# Editing a nanobody against a Sutcliffiella helix-turn-helix regulator

A methionine on one of the target's helices, flanked by lysines, offers a greasy foothold in a highly charged site. The target is a helix-turn-helix transcriptional regulator from Sutcliffiella, possibly just one domain of it, and the binder is a nanobody. Nothing here is measured: every structure and outcome is a computed prediction.

Target sequence: MPIKGFTCNLRLMFAEEKMKSPNFTQGKFAKRIGLSTTALSALVTERSLPSFEVAYSIAKELNRPIERIWVKFDDRVEVKESDRV

Starting nanobody: DVQLVESGGGLVHPGGSLRLSCAASGRNIDNYIMGWFRQAPGKDREFVAAIDMRDGRTYYADSVQGRFTISRDNDKNSVYLQMNSLKPEDTAVYYCAAEDPEDEDGEVDYKLYWGRGTQVTVSS

The two are predicted to dock like this:
């Protein structure tokens, strides 16, 4: 299912983490929060959105607000009134 | 491998502007994540901005949001940092960084490249 209205900054944030701490890897991050590497990869590549619990865990581990990680992609696309015949 | 060369640093008064450039050579960077970090003397390296070269998505540190703009030119294998409304606290050595994202699911371990840095000094 395409991610509706959200972009995910995890790819950029993990790059930032690696640049700050050369021992950082995405796999180690997944293990620290109890998430499979496959599940985390799906979030990073925007193939899925997280549950609230997973989003909270990621945000806490990165010390970043959830809304800085998953950002509304484009608020200009609104529900059209014409679709409500 | 990838070599990164920063340029455009200098001395500027508060409120001024500078544009940094980072030219990559050795490999095409069209699928890389490129970024800028800065380090003031005696402080840890601080994230400034990043851009995904594939689609142009950007991310900024809170301290520079609205004042700095990262941009890309894939044809020139380059990224830029436009720095406006400069403040004394922006004084630092600015480093370009490049990350070659590994495309394997799971145990991803990024390959990271750094430039040697360019000095930015904001002083009366």
């Amino acid at each position: 299912m395409p991610i509706k209205g959200f972009t995910c900054n995890l790819r950029l944030m993990f790059a930032e983490e690696k640049m700050k701490s050369p021992n950082f890897t995405q796999g180690k991050f997944a293990k620290r929060i109890g998430l499979s590497t496959t599940a985390l990869s799906a979030l990073v590549t925007e193939r899925s959105l997280p549950s609230f619990e997973v989003a909270y865990s990621i945000a806490k581990e990165l010390n970043r607000p959830i809304e800085r990680i998953w950002v509304k992609f484009d608020d200009r696309v609104e529900v059209k009134e014409s679709d409500r015949v | 491998d990838v070599q990164l060369v920063e340029s455009g640093g200098g001395l500027v008064h508060p409120g001024g502007s500078l544009r940094l450039s980072c030219a990559a050579s050795g490999r095409n960077i069209d699928n890389y994540i490129m970024g800028w970090f800065r380090q003031a003397p005696g402080k840890d390296r601080e994230f400034v901005a990043a851009i995904d070269m594939r689609d142009g998505r950007t991310y900024y540190a809170d301290s520079v949001q609205g004042r700095f703009t990262i941009s890309r030119d894939n044809d020139k294998n380059s990224v830029y940092l436009q720095m406006n409304s400069l403040k004394p606290e922006d004084t630092a050595v600015y480093y370009c960084a490049a990350e070659d994202p590994e495309d394997e699911d799971g145990e991803v371990d990024y390959k990271l490249y750094w430039g040697r840095g360019t000095q930015v000094t904001v002083s009366s």

Numbering runs sequentially along each chain, without an antibody scheme. Edits are always in the binder, and each mutant is compared with the parent sequence, meaning the best design so far.

## Arg54Tyr, Asp105Leu, Asp109Leu

Arg54 in CDR2 lies against the target's like-charged Arg11. In CDR3, Asp105 grazes target Ser41 and Asp109 forms a salt bridge with target Lys18. Once these edits are made, the predicted interaction is undermined, and the parent stays. No reliable pose emerges, though losing the salt bridge may contribute.

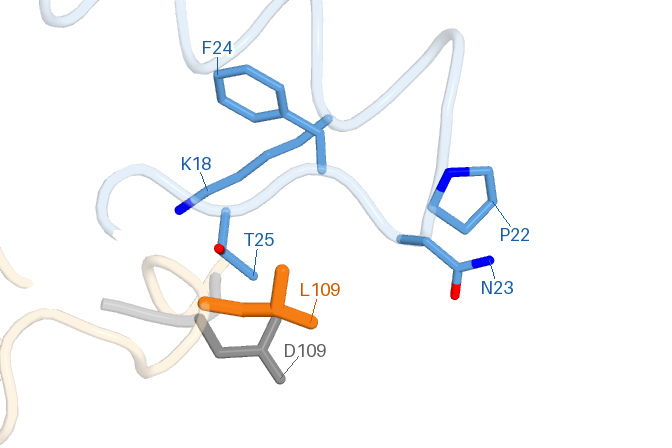
Asp109Leu near target Lys18 and Pro22, with the old side chain gray, the new one orange and target residues blue. Each close-up shows one of several predicted models, with close polar atoms joined by dashes; some don't hold up in repeat predictions, and the text doesn't count them.

## Ile33Trp, Asp52Trp, Tyr59Glu

Ile33 in CDR1 touches target Arg11, Leu12 and Ala15. In CDR2, Asp52 pairs with that arginine and Tyr59 rests on target Leu12 and Met13. This mutant probably binds worse, by prediction, and is dropped. Its placement is uncertain, but the tryptophans could crowd the helix, and glutamate suits a greasy patch poorly.

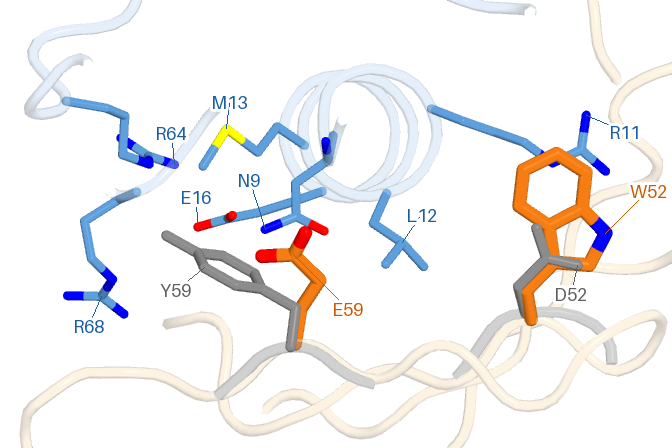
Tyr59Glu and Asp52Trp, overlaid on the earlier pose, near target Arg11, Leu12 and Met13.

## Tyr59Leu

Here only Tyr59, over target Leu12 and Met13, changes. After the edit, predicted affinity is higher, making this the parent sequence. Leucine keeps those contacts while the pose shifts and binder Arg57 reaches target Thr7. A smaller aliphatic side chain may let CDR2 settle more comfortably.

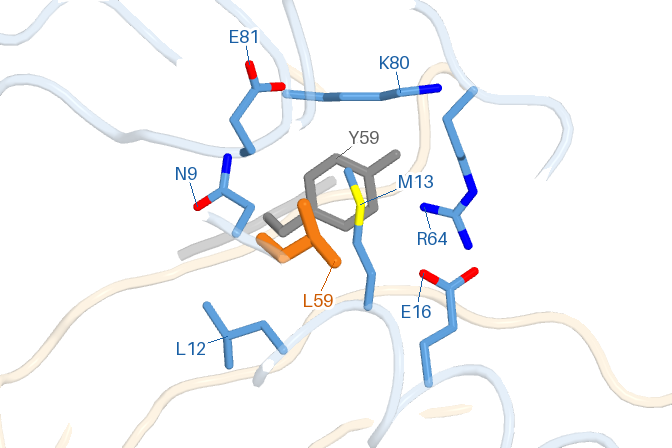
Tyr59Leu beside target Leu12 and Met13.

## Tyr32Met, Ile33Val, Asp103Leu, Lys111Ser

Of these CDR1 and CDR3 residues, only Ile33 steadily touches the target, at Arg11, Leu12 and Ala15. Introduce the edits and you get a predicted improvement in binding, so all carry forward. Val33 keeps the packing, Met32 brushes target Arg11, Ser111 brushes target Lys18, and Leu103 stays clear. Removing a positive charge near Lys18 might help, but no edit is isolated.

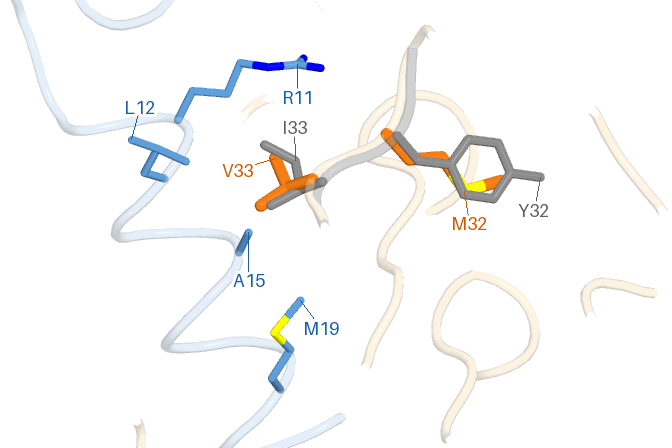
Ile33Val and Tyr32Met near target Arg11, Leu12 and Ala15.

## Arg57Ser, Leu59Thr, Pro101Ser

Arg57 in CDR2 touches target Thr7 and forms a salt bridge with target Glu46. Leu59 covers target Leu12 and Met13, and Pro101 in CDR3 meets target Arg11. Together these edits are predicted to be strongly affinity-reducing and are discarded. No dependable pose results; the small polar replacements plausibly sacrifice both charge pairing and packing.

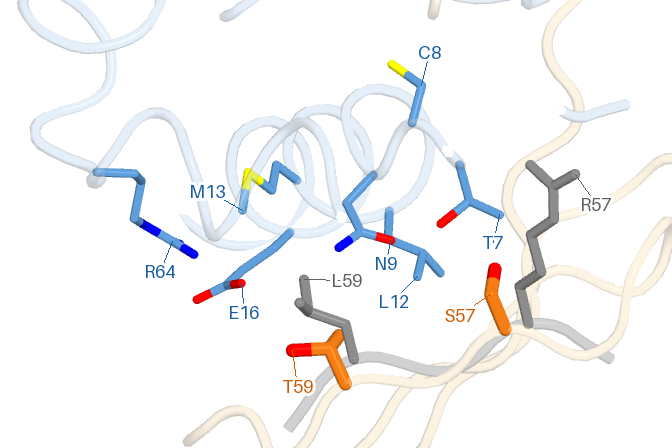
Arg57Ser and Leu59Thr near target Thr7, Leu12 and Met13.

## Asp55Asn, Glu99Asn, Val108Pro

Glu99 in CDR3 now leans on target Lys18, while Asp55 and Val108 have no steady partners. Once these edits are made, the modelled interaction is strengthened, giving a new parent sequence. Asn99 touches target Ala15 as well as Lys18, and Asn55 and Pro108 remain unengaged. Binder Val33 loses target Leu12 and binder Pro101 loses target Arg11, so contacts alone hardly explain the gain.

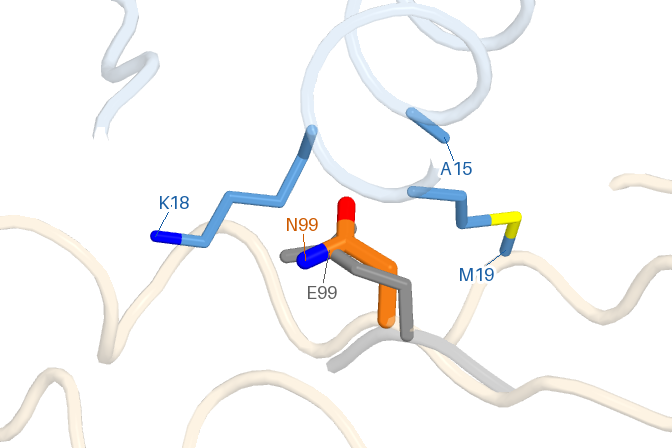
Glu99Asn beside target Ala15 and Lys18.

## Leu59Tyr, Asn99Tyr, Glu104Asp

Leu59 covers target Leu12 and Met13, and Asn99 meets target Ala15 and Lys18. Glu104 in CDR3 touches target Thr25 and hydrogen-bonds to the backbone of neighbouring Gln26. The mutant is predicted to bind worse and is set aside.

Yet Tyr59 adds a hydrogen bond to target Arg64, Tyr99 reaches target Phe14 and Gln26, and Asp104 keeps the backbone bond. Binder Asp109 also pairs with target Lys18, although binder Leu112 leaves target Pro22. Extra contacts evidently need not mean a better fit.

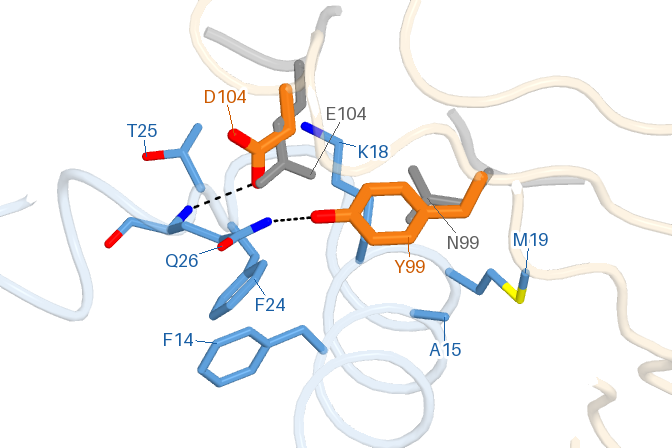
Asn99Tyr and Glu104Asp near target Phe14, Lys18, Thr25 and Gln26.

## Val33Ile, Asn55Asp, Leu59Tyr, Asn99Asp

Val33 touches target Arg11 and Ala15, Asn55 is unengaged, and Leu59 and Asn99 sit as before. After these edits, predicted affinity is far lower, so the parent stands. There is no trustworthy pose to inspect, and the cost of the reversions cannot be separated from that of Asp99.

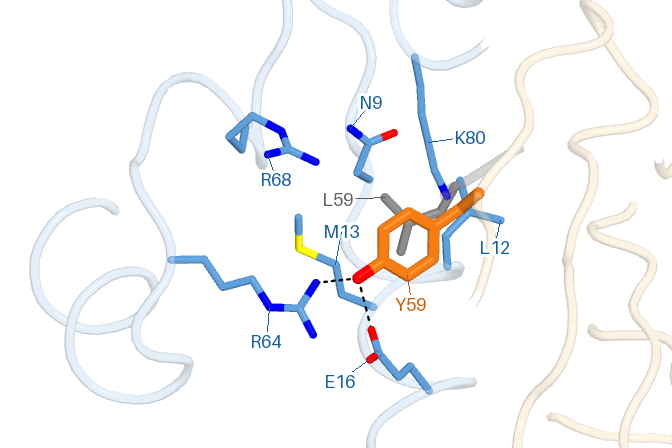
Leu59Tyr near target Leu12, Met13 and Arg64.

## Gly35Val, Ile51Leu, Asp52Gly

Gly35 in CDR1 grazes target Met19, Ile51 in CDR2 grazes target Leu12, and Asp52 pairs with target Arg11. Introduce these edits and you get a steep predicted decline in binding; none is kept. The new residues make only glancing contacts and the pose shifts. Arg11 loses both the salt bridge and its hydrogen bond to binder Asn31's backbone, suggesting that the aspartate helps anchor this region.

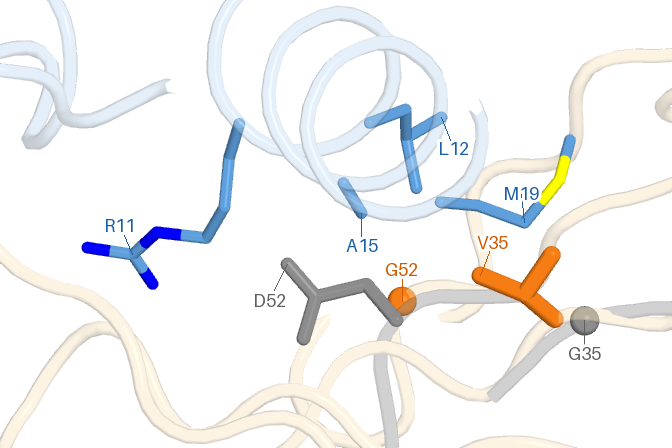
Asp52Gly and Gly35Val near target Arg11, Leu12, Ala15 and Met19.

## Arg54Gln

Arg54 still presses against target Arg11, positive against positive. In the modelled complex, this edit is roughly affinity-neutral and is not adopted. Gln54 hydrogen-bonds to Arg11, and binder Asp52 gains target Leu12. The repulsion apparently costs little, perhaps because Asp52 offsets it.

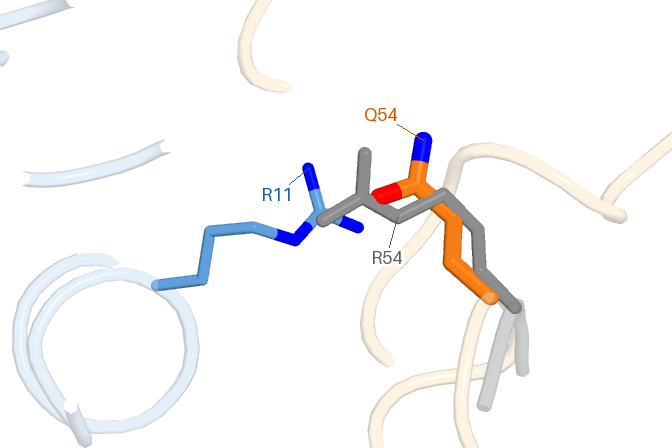
Arg54Gln beside target Arg11.

## Leu59Tyr, Asn99Tyr, Glu107Asp

Leu59 rests on target Leu12 and Met13, Asn99 on target Ala15 and Lys18, and Glu107 in CDR3 has no steady partner. Once these edits are made, the predicted interaction is badly undermined, and the parent remains. The tyrosines keep the packing and Tyr59 bonds to target Arg64, but binder Leu112 again loses target Pro22. Bulk at 99 may displace part of CDR3.

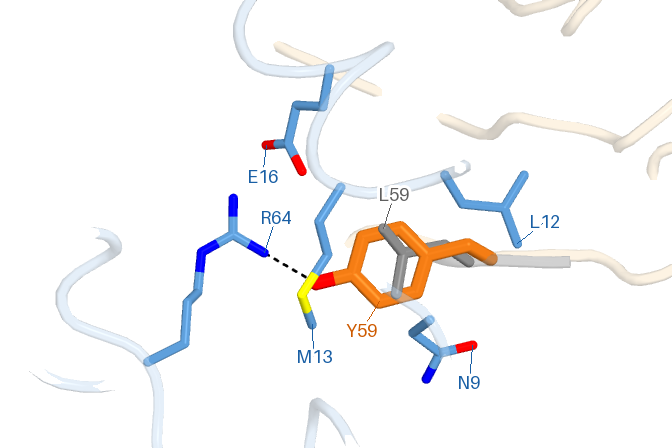
Leu59Tyr near target Leu12, Met13 and Arg64.

## Gly35Asn, Arg54Ile, Arg57Asn

Gly35 skims target Met19, Arg54 meets target Arg11, and Arg57 engages target Thr7 and Glu46. This mutant is expected to bind much worse and is dropped. In a shifted pose, Asn35 is unengaged, Ile54 touches Arg11, and Asn57 hydrogen-bonds to target Asn9 and Arg76. Neutral bonds may be a poor trade for the Glu46 salt bridge, though filling the space at 35 could also hurt.

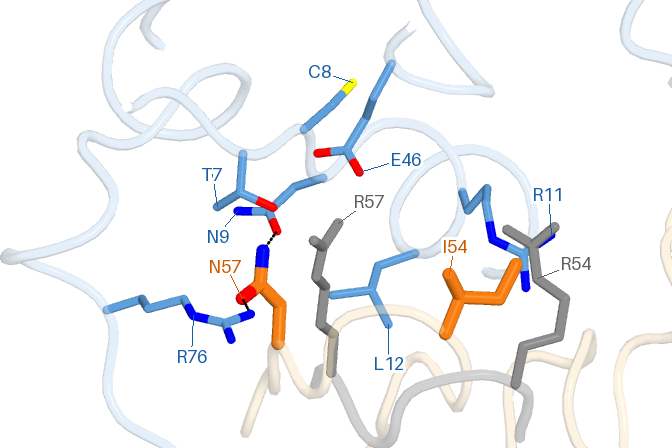
Arg57Asn and Arg54Ile near target Asn9, Arg11, Glu46 and Arg76.

## Arg54Thr, Glu102Asn, Glu104Asp

Arg54 abuts target Arg11, Glu102 in CDR3 is unengaged, and Glu104 holds target Thr25 and Gln26. After these edits, computed affinity is higher, and this becomes the parent sequence. Thr54 only skims Arg11 and Asn102 stays free. Asp104 moves onto target Lys18, binder Asp105 takes over Thr25, and binder Asp52 gains target Leu12. The CDR3 rearrangement may help, but Asp104 also appeared in a losing mutant, so credit belongs to the set.

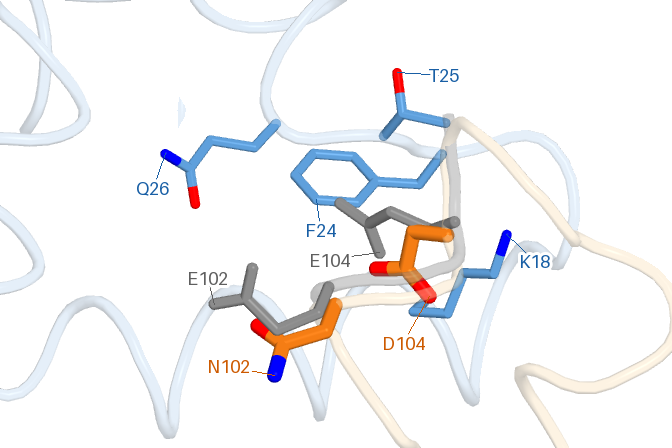
Glu104Asp and Glu102Asn near target Lys18, Thr25 and Gln26.

## Val33Pro, Asp104Gly, Asp105Trp

Val33 touches target Arg11 and Ala15, Asp104 meets target Lys18, and Asp105 hydrogen-bonds to target Thr25. Introduce these edits and you get a large predicted decline in binding, leaving the parent in place. Pro33 retains the packing, but Gly104 and Trp105 both let go. Losing the loop's polar grip is a likely cause, though proline could also strain CDR1.

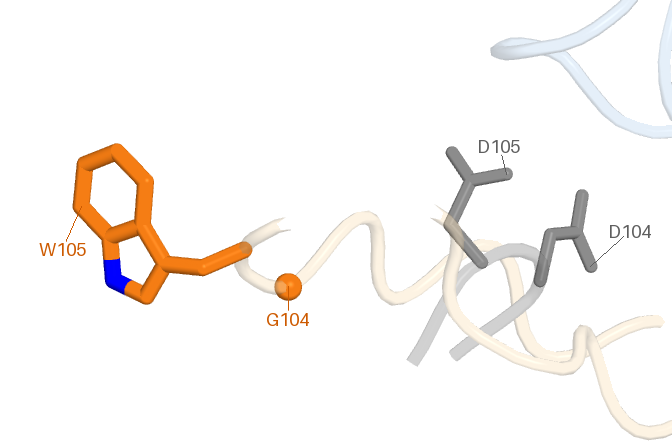
Asp105Trp and Asp104Gly, with the old binder overlaid on the new pose and no target residue close enough to draw.

## Leu59Tyr

Leu59, on target Leu12 and Met13, now changes alone. The edit is predicted to be affinity-reducing, so leucine stays. Tyrosine keeps the packing and bonds to target Arg64, yet loses, in agreement with the earlier forward edit. Its rigid ring probably fits this patch less well.

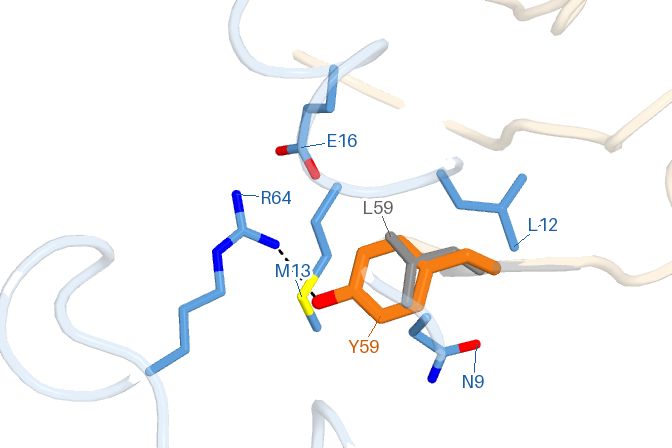
Leu59Tyr beside target Leu12, Met13 and Arg64.

## Met32Asn, Arg57Glu, Ser111Tyr

Met32 and Ser111 lightly touch target Arg11 and Lys18 respectively, while Arg57 pairs with target Glu46. Once these edits are made, the predicted interaction is severely undermined, and they are discarded. No convincing pose forms. Charge reversal is the natural suspect, since Glu57 would face another glutamate.

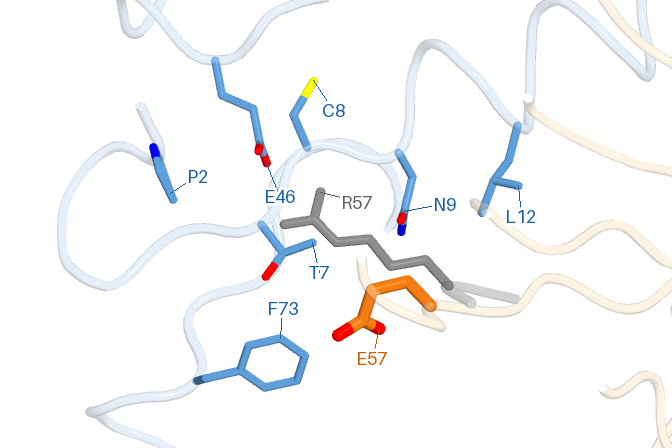
Arg57Glu near target Thr7 and Glu46.

## Val33Ile, Asp52Ser, Ser111Tyr, Leu112Asp

Val33 and Asp52 both engage target Arg11. In CDR3, Ser111 skims target Lys18, and Leu112 nestles against target Lys18, Met19 and Pro22. This mutant probably binds far worse, by prediction, and is not kept. Its pose is unresolved, but it removes a salt bridge and charges a hydrophobic contact, either of which could be costly.

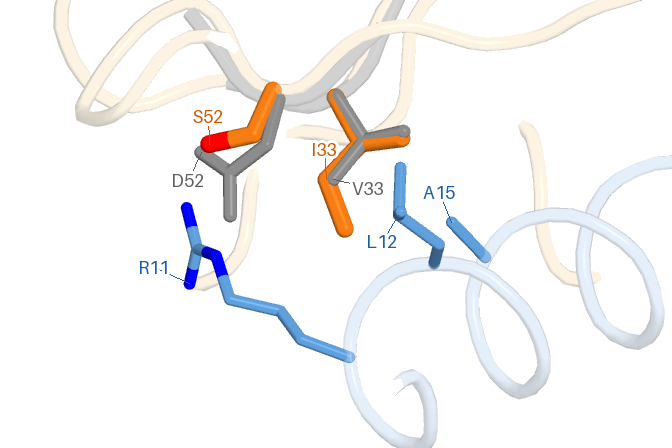
Val33Ile and Asp52Ser, overlaid on the earlier pose, near target Arg11, Leu12 and Ala15.

## The best design and what the target wants

The best design is the Arg54Thr, Glu102Asn, Glu104Asp mutant, which inherits Tyr32Met, Ile33Val, Asp55Asn, Tyr59Leu, Glu99Asn, Asp103Leu, Val108Pro and Lys111Ser. It is predicted to bind far better than the start, with a confidently modelled interface.

Final sequence: DVQLVESGGGLVHPGGSLRLSCAASGRNIDNMVMGWFRQAPGKDREFVAAIDMTNGRTLYADSVQGRFTISRDNDKNSVYLQMNSLKPEDTAVYYCAANDPNLDDGEPDYSLYWGRGTQVTVSS

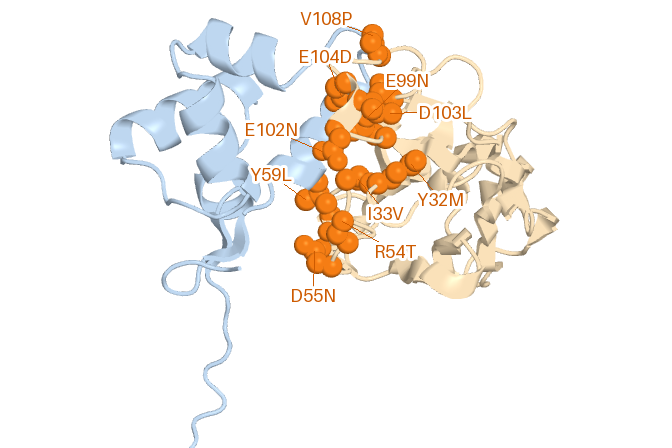
The final complex, with the target pale blue, the binder pale orange and side chains differing from the start as orange spheres.

The predictions favor hydrophobic cover for target Met19, supplied by binder Phe37, Ala97, Leu112 and Trp114, and leucine at binder position 59 over target Leu12 and Met13. That leucine is the only gain isolated to one edit.

Around this core, they favor complementary charges: binder Asp52 with target Arg11, and binder Arg57 with target Glu46. Binder Asp62 also pairs with target Arg68, though it is never edited. Compact side chains suit the binder's remaining contacts, with Val33 and Asn99 against the helix and Asp104 and Asp105 at target Lys18 and Thr25. Position 54 tolerates neutral polar residues.

The predictions argue against tyrosine at binder position 59 and, on evidence from combined edits only, against tyrosine at 99, replacing Gly35, removing the charges at 52 or 57, stripping the aspartates at 104 and 105, or putting a charge at 112.